# Side-chain edits in a minibinder for a DUF4926 domain-containing protein

The target is a DUF4926 domain-containing protein.

Target sequence: MTLATCTGSKIACFEFMEDYHTTAITNQYITVITRDGIAWHVPVYDGDTYEVTDSDGNTAIFVV

Starting binder sequence: SVRRLVKAKKEAAERELSPEDRAFFARGLSENNDLWQRWLRRPSLALAREIMDEIERKQGPEYTGGSFGDLRERALRVMALAIAAVQ

Backbone model:
């Protein structure tokens, strides 16, 4: 079981420095699972980080 | 790597900071995320000092755990310990 750590967030369902389960880790993206079970596709951004932007333009950043 | 650095920082913070001070420091990092992300990619004490200067400017008046200077000193020690752990 692999966890992703949120290192920055403006997205309400992701809390700063909290860990989230992942269901897939590839060299192109991870799938991050929220506390209420919602799966998010989070593409690789820069090196070892993964970044998603929601429809409001808010971002969350993860490391695995 | 950023993962090793994050782990080292979390472990150092548990040793050096009370739960209340850890929460205050974490909020400060979250509110200064641009600097925090830069530190994670290229950690240095100079940048750690910049981060603490901004936390003090933005949140220092809200600090109720005593002297902000004492928090600053311990937080900088946390960041220095994290750097040392990954070198």
């Amino acid at each position: 079981m692999t966890l992703a750590t949120c290192t920055g967030s403006k997205i309400a369902c992701f809390e700063f420095m909290e860990d989230y389960h992942t269901t897939a880790i590839t060299n192109q993206y991870i799938t991050v699972i929220t506390r209420d079970g919602i799966a998010w596709h989070v593409p690789v951004y820069d090196g070892d980080t993964y970044e998603v932007t929601d429809s409001d333009g808010n971002t969350a950043i993860f490391v695995v | 790597s950023v993962r090793r650095l994050v782990k080292a920082k979390k472990e150092a913070a548990e040793r050096e900071l009370s739960p209340e001070d850890r929460a205050f420091f974490a909020r400060g990092l979250s509110e200064n995320n641009d600097l925090w992300q830069r530190w994670l990619r290229r950690p240095s004490l100079a940048l750690a000092r910049e981060i603490m200067d901004e936390i003090e400017r933005k949140q220092g008046p809200e600090y109720t755990g005593g002297s902000f200077g004492d928090l600053r000193e311990r937080a900088l020690r946390v960041m220095a310990l994290a750097i040392a752990a990954v070198q």

All structures and outcomes here are computed predictions, not measurements, and real binding may differ.

Round 1. The edit is S to F at position 30, in the binder's second helix, where serine rests against the target's F16. The predicted effect on affinity is strongly detrimental. The variant has no reliable placement on the target, but a plausible reading is that a phenyl ring needs more room than this spot offers.

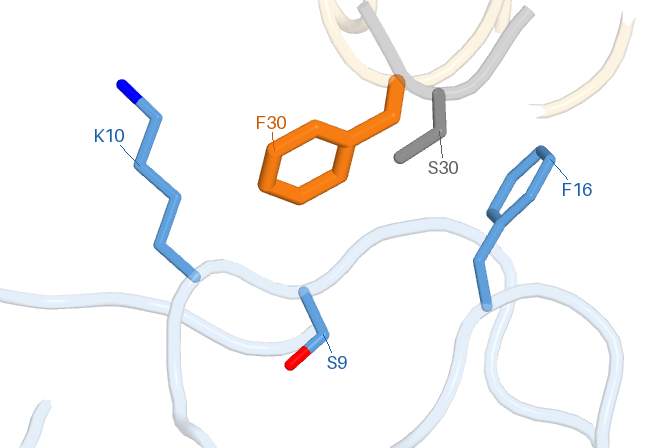
S to F at position 30 near target S9, K10 and F16, with the old side chain gray, the new one orange and target residues blue. In every panel, a dashed line is a polar contact in that particular model; a bond that most other predictions lack is treated as absent in the text.

Round 2. The starting design remains the parent sequence and receives L to K at position 40, in the third helix, where leucine touches T7 on a target strand. Once lysine is introduced, the modelled interaction weakens sharply. Its contacts are uncertain, though putting a charge where leucine covers the target probably carries a cost in lost hydration.

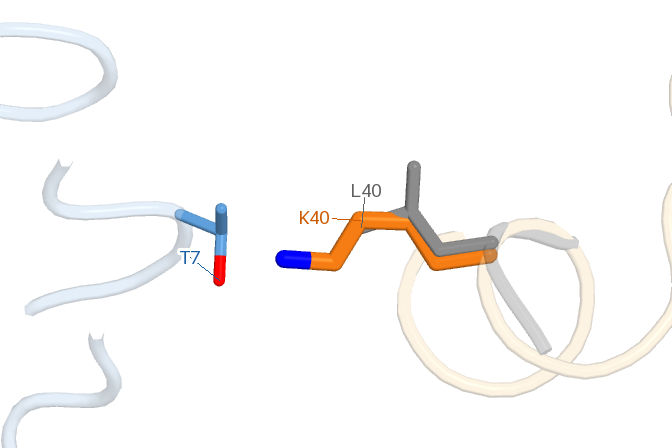
L to K at position 40, overlaid on the parent's pose beside target T7.

Round 3. The same leucine against target T7 is replaced through L to F at position 40. With this edit, predicted binding gets worse. No dependable bound structure emerges, but since phenylalanine is also hydrophobic, the position may need leucine's shape as well as its nonpolar character.

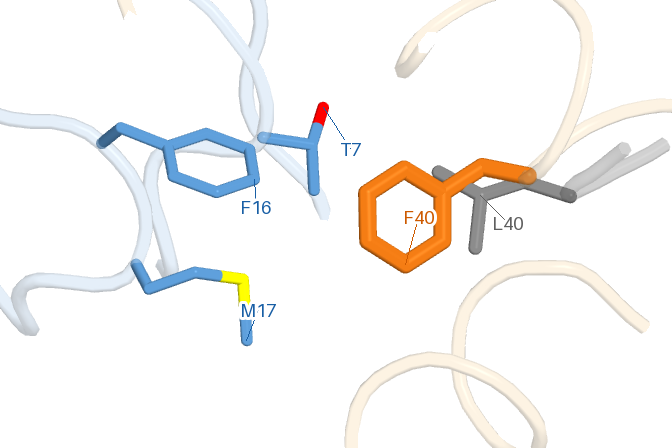
L to F at position 40, with target T7, F16 and M17.

Round 4. R to Y at position 41 replaces a third-helix arginine that lies against target D46, forms a salt bridge with it and hydrogen bonds to target T49. Following this edit, the target is expected to be bound far less well than by the parent sequence. The new geometry is unresolved, but neutral tyrosine cannot supply a salt bridge, which likely matters beside this acidic loop.

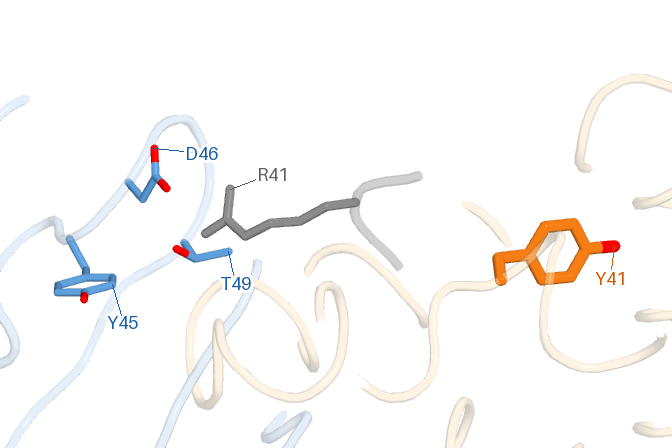
R to Y at position 41, overlaid on the parent's pose near target Y45, D46 and T49.

Round 5. Two edits come together: K to Q at position 10 and Q to E at position 37. The first-helix lysine touches target M17, while the third-helix glutamine meets target I61 and hydrogen bonds to target T7, including its backbone. The pair is expected to lower affinity greatly, and the binder's placement is uncertain. Losing a positive charge could be responsible, as could glutamate's inability to donate hydrogen bonds.

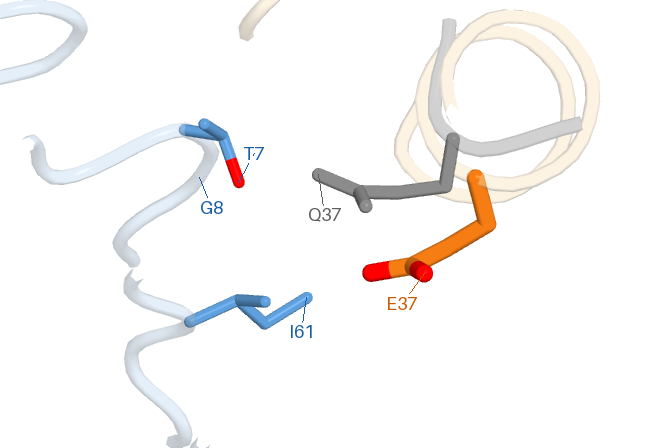
Q to E at position 37, overlaid on the parent's pose near target T7, G8 and I61.

Round 6. N to R at position 33 and Q to S at position 37 replace third-helix amides that both hydrogen bond to the backbone of target T7. Relative to the parent sequence, they make the predicted interaction much weaker. The new contacts cannot be trusted. Arginine may be too long and serine too short to meet the strand, though their effects cannot be separated.

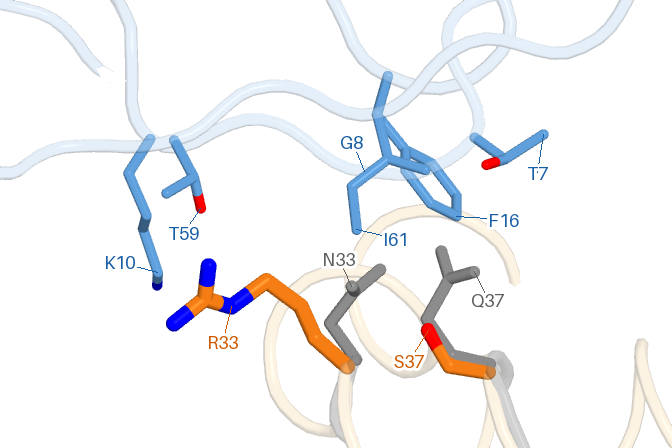
N to R at position 33 and Q to S at position 37, overlaid on the parent's pose near target T7, G8 and I61.

Round 7. N to G at position 33 accompanies P to K at position 61. The asparagine bonds to the backbone of target T7, while the fourth-helix proline has no lasting target contact. The expected effect on affinity is detrimental, with no clear bound arrangement. Glycine removes the amide and tends to loosen helices, but the proline edit may also contribute.

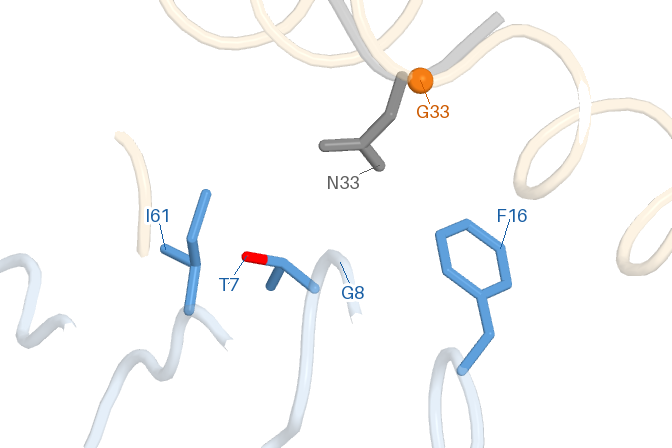
N to G at position 33, with target T7, G8, F16 and I61.

Round 8. R to F at position 3 changes a first-helix arginine that leans on the target's terminal V64 and hydrogen bonds to its backbone. Once phenylalanine is in place, the computed interaction weakens. Where the ring sits is unclear, but it cannot make that hydrogen bond and apparently offers too little in return.

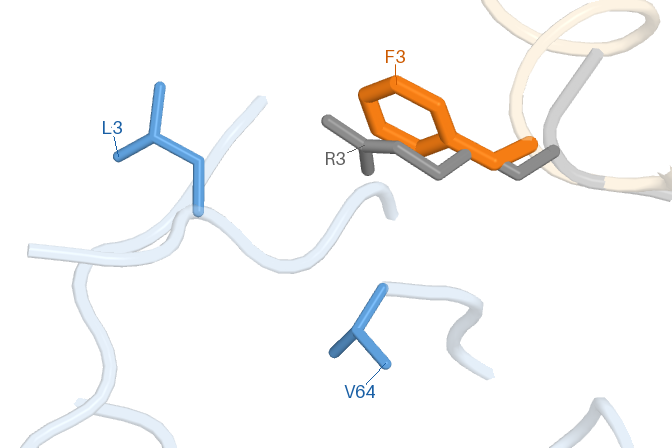
R to F at position 3, with target L3 and V64.

Round 9. V to Y at position 2 and R to I at position 3 alter neighbors that touch target V63 and V64, respectively. With this pair, predicted binding gets much worse. The complex is too uncertain to assign a cause, although crowding by tyrosine and loss of arginine's hydrogen bond are both candidates.

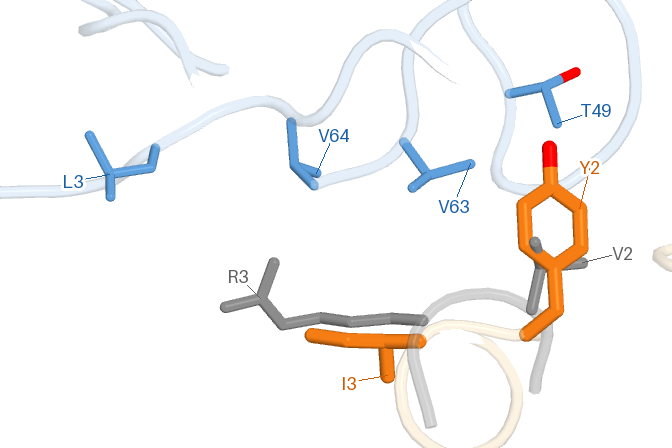
V to Y at position 2 and R to I at position 3, overlaid on the parent's pose near target V63 and V64.

Round 10. N to D at position 33 comes with W to F at position 36. Both original third-helix residues hydrogen bond to the backbone of target T7, and tryptophan also covers target F16 and M17. Following these edits, the target is predicted to be held far more weakly. No reliable structure results, but neither new side chain can donate a hydrogen bond, which may leave the strand without partners.

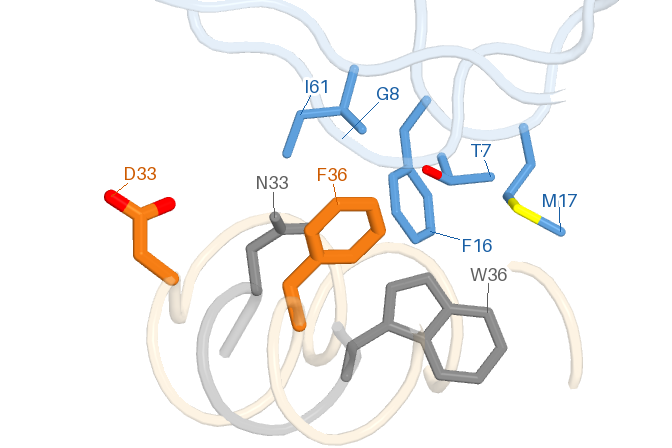
N to D at position 33 and W to F at position 36, overlaid on the parent's pose near target T7, F16 and M17.

Round 11. K to R at position 7, in the first helix, joins D to S at position 70, in the fifth. Neither original residue touches the target consistently. These edits are expected to lower affinity substantially. The binder no longer settles convincingly on the target, and the contacts do not explain why.

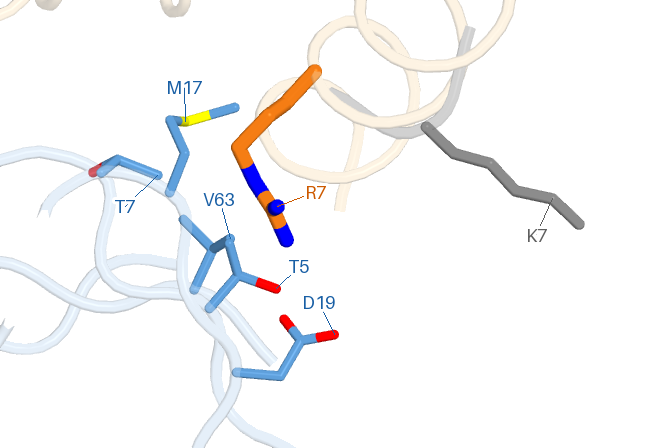
K to R at position 7, overlaid on the parent's pose near target T5, M17 and D19.

Round 12. The starting design receives R to Y at position 3 and A to L at position 26. The arginine contacts target V64, and the second-helix alanine touches target F16. Relative to the parent sequence, the pair makes the modelled interaction stronger, and both edits are carried forward. Binder Y3 loses the backbone hydrogen bond but spans target V63 and V64, while binder L26 reaches target F16 and M17. Elsewhere, binder V6 gains contact with target T5, and binder W36 loses its bond to target T7. Broader nonpolar contact may outweigh the lost bonds, though neither edit can take the credit alone.

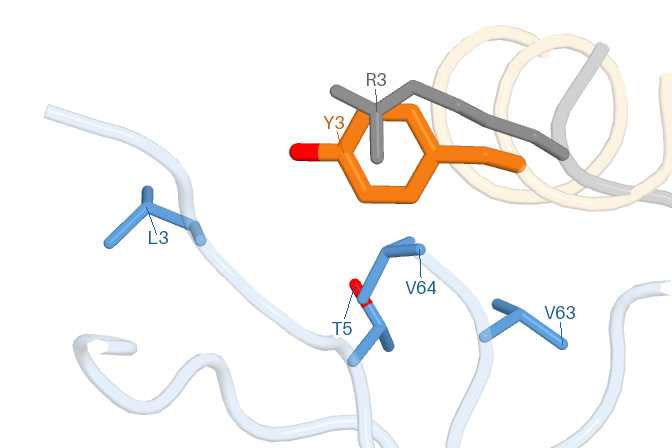
R to Y at position 3, with target L3, T5, V63 and V64.

Round 13. In the new parent sequence, Y to V at position 3 removes the ring lying across target V63 and V64. The predicted effect on affinity is severely detrimental. Valine still touches both residues, but binder K10 loses a hydrogen bond to the backbone of target M17. The smaller side chain perhaps seats the first helix differently.

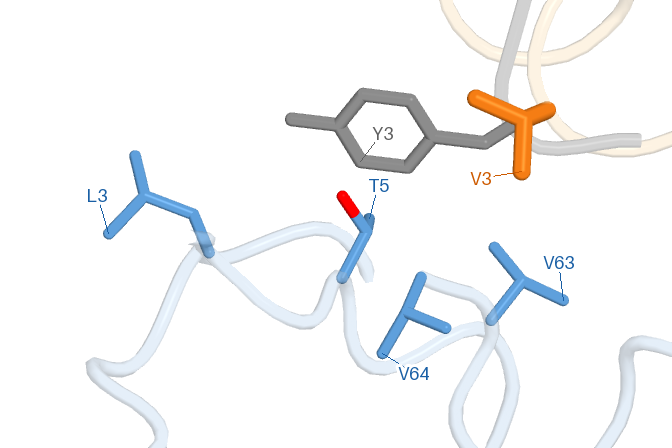
Y to V at position 3, with target L3, T5, V63 and V64.

Round 14. Y to R at position 3 and N to T at position 33 replace the ring on target V63 and V64 and an amide bonded to target T7. Once both are introduced, the predicted interaction weakens greatly. Arginine keeps only the V64 contact, and threonine merely grazes target T7 and G8 without the backbone bond. Either loss could contribute.

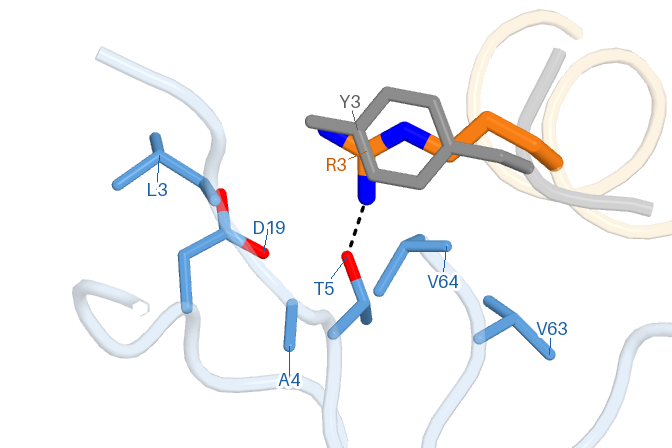
Y to R at position 3, with target residues including T5, D19, V63 and V64.

Round 15. K to Q at position 7 changes a first-helix lysine with no persistent target contact. With this edit, predicted binding gets better, and glutamine joins the parent sequence. It hydrogen bonds to target T5, suggesting that a shorter, neutral amide suits this strand threonine better than a long, charged side chain does.

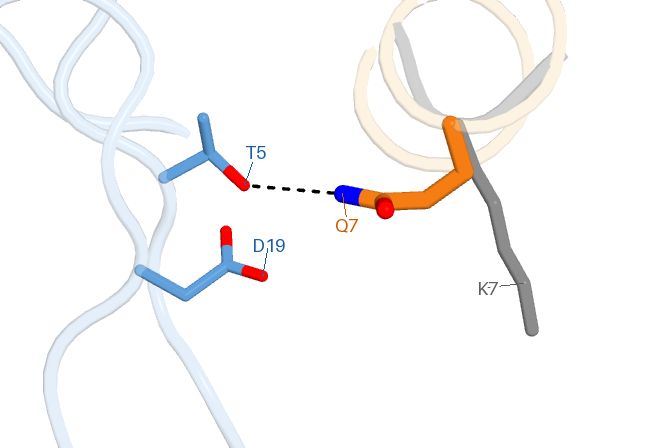
K to Q at position 7, with target T5 and D19.

Round 16. K to L at position 9 replaces a first-helix lysine that only brushes target M17. Following this edit, the target is expected to be bound better than by the parent sequence, so leucine is kept. It too scarcely reaches M17. Binder W36 regains its bond to the backbone of target T7, while binder L26 loses contact with target M17. The local contacts do not explain the gain, which may come indirectly from how the helices settle.

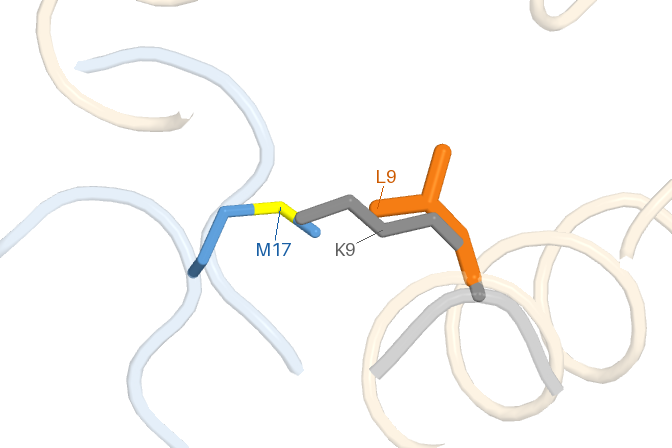
K to L at position 9, with target M17.

Round 17. Y to R at position 3 is now made alone, again removing the ring from target V63 and V64. The edit is expected to lower affinity. Arginine hydrogen bonds to target T5, forms a salt bridge with target D19 and still touches V64, but leaves V63. Tyrosine's coverage seems worth more than these polar contacts, which must compete with water.

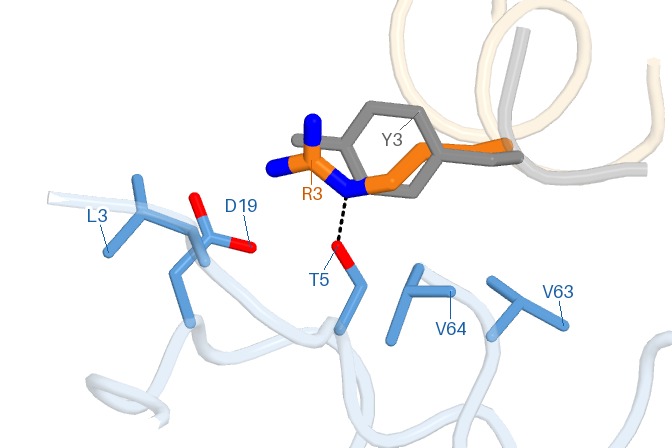
Y to R at position 3, with target L3, T5, D19, V63 and V64.

Round 18. K to H at position 10 is paired with L to I at position 40. In this parent sequence, the lysine lies along target M17, bonds to its backbone and forms a salt bridge with target D19, while the leucine touches target T7. The pair makes the computed interaction much weaker than the parent's. Histidine keeps only the packing against M17, and isoleucine hardly reaches T7. Binder V6 also leaves target T5, and binder Q37 loses a hydrogen bond to target T7, suggesting a wider loosening that either edit could cause.

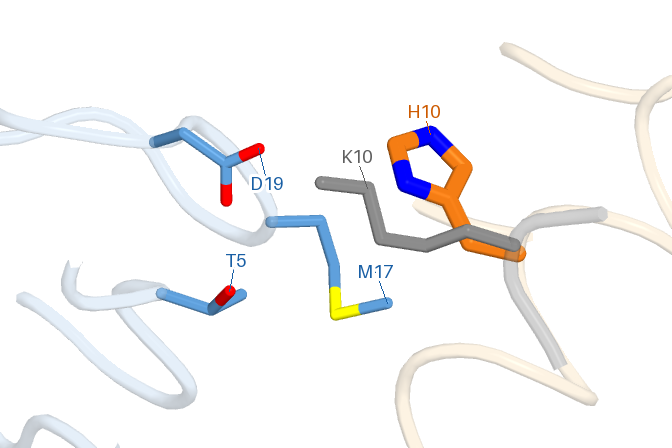
K to H at position 10, with target T5, M17 and D19.

Round 19. K to Y at position 10 replaces only the lysine that engages target M17 and D19. The expected effect on affinity is strongly detrimental. Tyrosine touches M17 but makes neither the backbone bond nor the salt bridge. Binder V6 and W36 lose contact with target T5 and M17, respectively, and binder Q37 loses a bond to target T7. Lysine's reach and charged tip probably help anchor the surrounding interface.

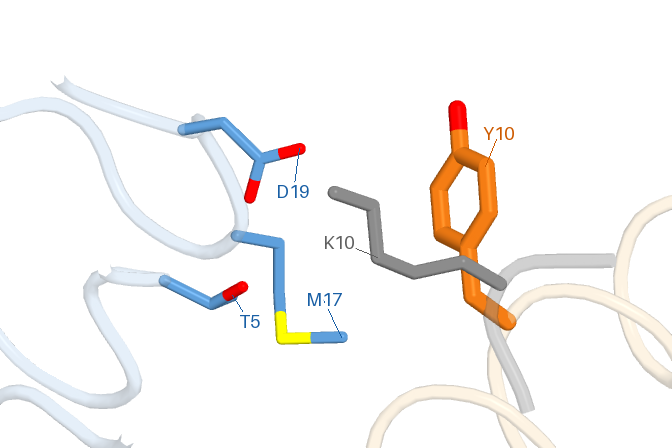
K to Y at position 10, with target T5, M17 and D19.

The best design overall comes from round 16 and is predicted to bind far better than the start, with a confidently modelled interface. It carries R to Y at position 3, K to Q at position 7, K to L at position 9 and A to L at position 26.

Final binder sequence: SVYRLVQALKEAAERELSPEDRAFFLRGLSENNDLWQRWLRRPSLALAREIMDEIERKQGPEYTGGSFGDLRERALRVMALAIAAVQ

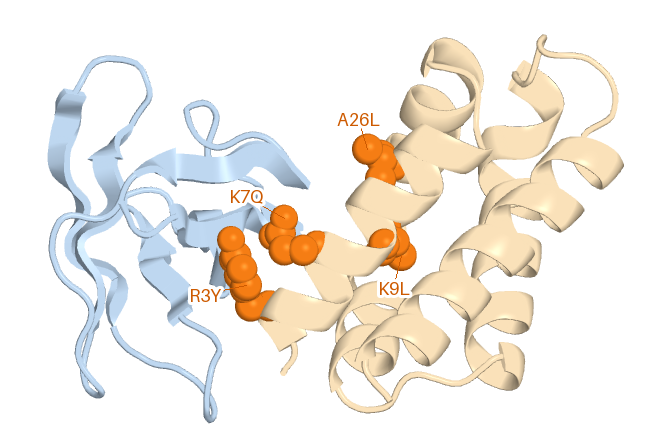
The whole final complex, with the target pale blue, the binder pale orange and side chains that differ from the start as orange spheres.

The predictions favor a binder whose third helix offers hydrogen bonds to the target backbone at T7, through N33, W36 and Q37. Beside them, they favor leucine at position 40 against that threonine and arginine at position 41 opposite target D46. The evidence for the three hydrogen-bonding residues is less direct, because each is changed only alongside another edit.

On the first helix, the preferred side chains are tyrosine at position 3 over target V63 and V64, a neutral amide at position 7 for target T5, and lysine at position 10 for target M17 and D19. Binder V2 and V6 add nonpolar contact, and leucine is favored at position 9 despite scarcely touching the target. On the second helix, L26, L29 and a small S30 meet target F16.

The predictions disfavor a bulky ring at position 30, a charge or ring at position 40, loss of the positive charges at positions 10 and 41, and disturbance of the hydrogen bonds to target T7. At position 3, hydrophobic character alone appears insufficient, since phenylalanine and valine each fall short of the residue they replace.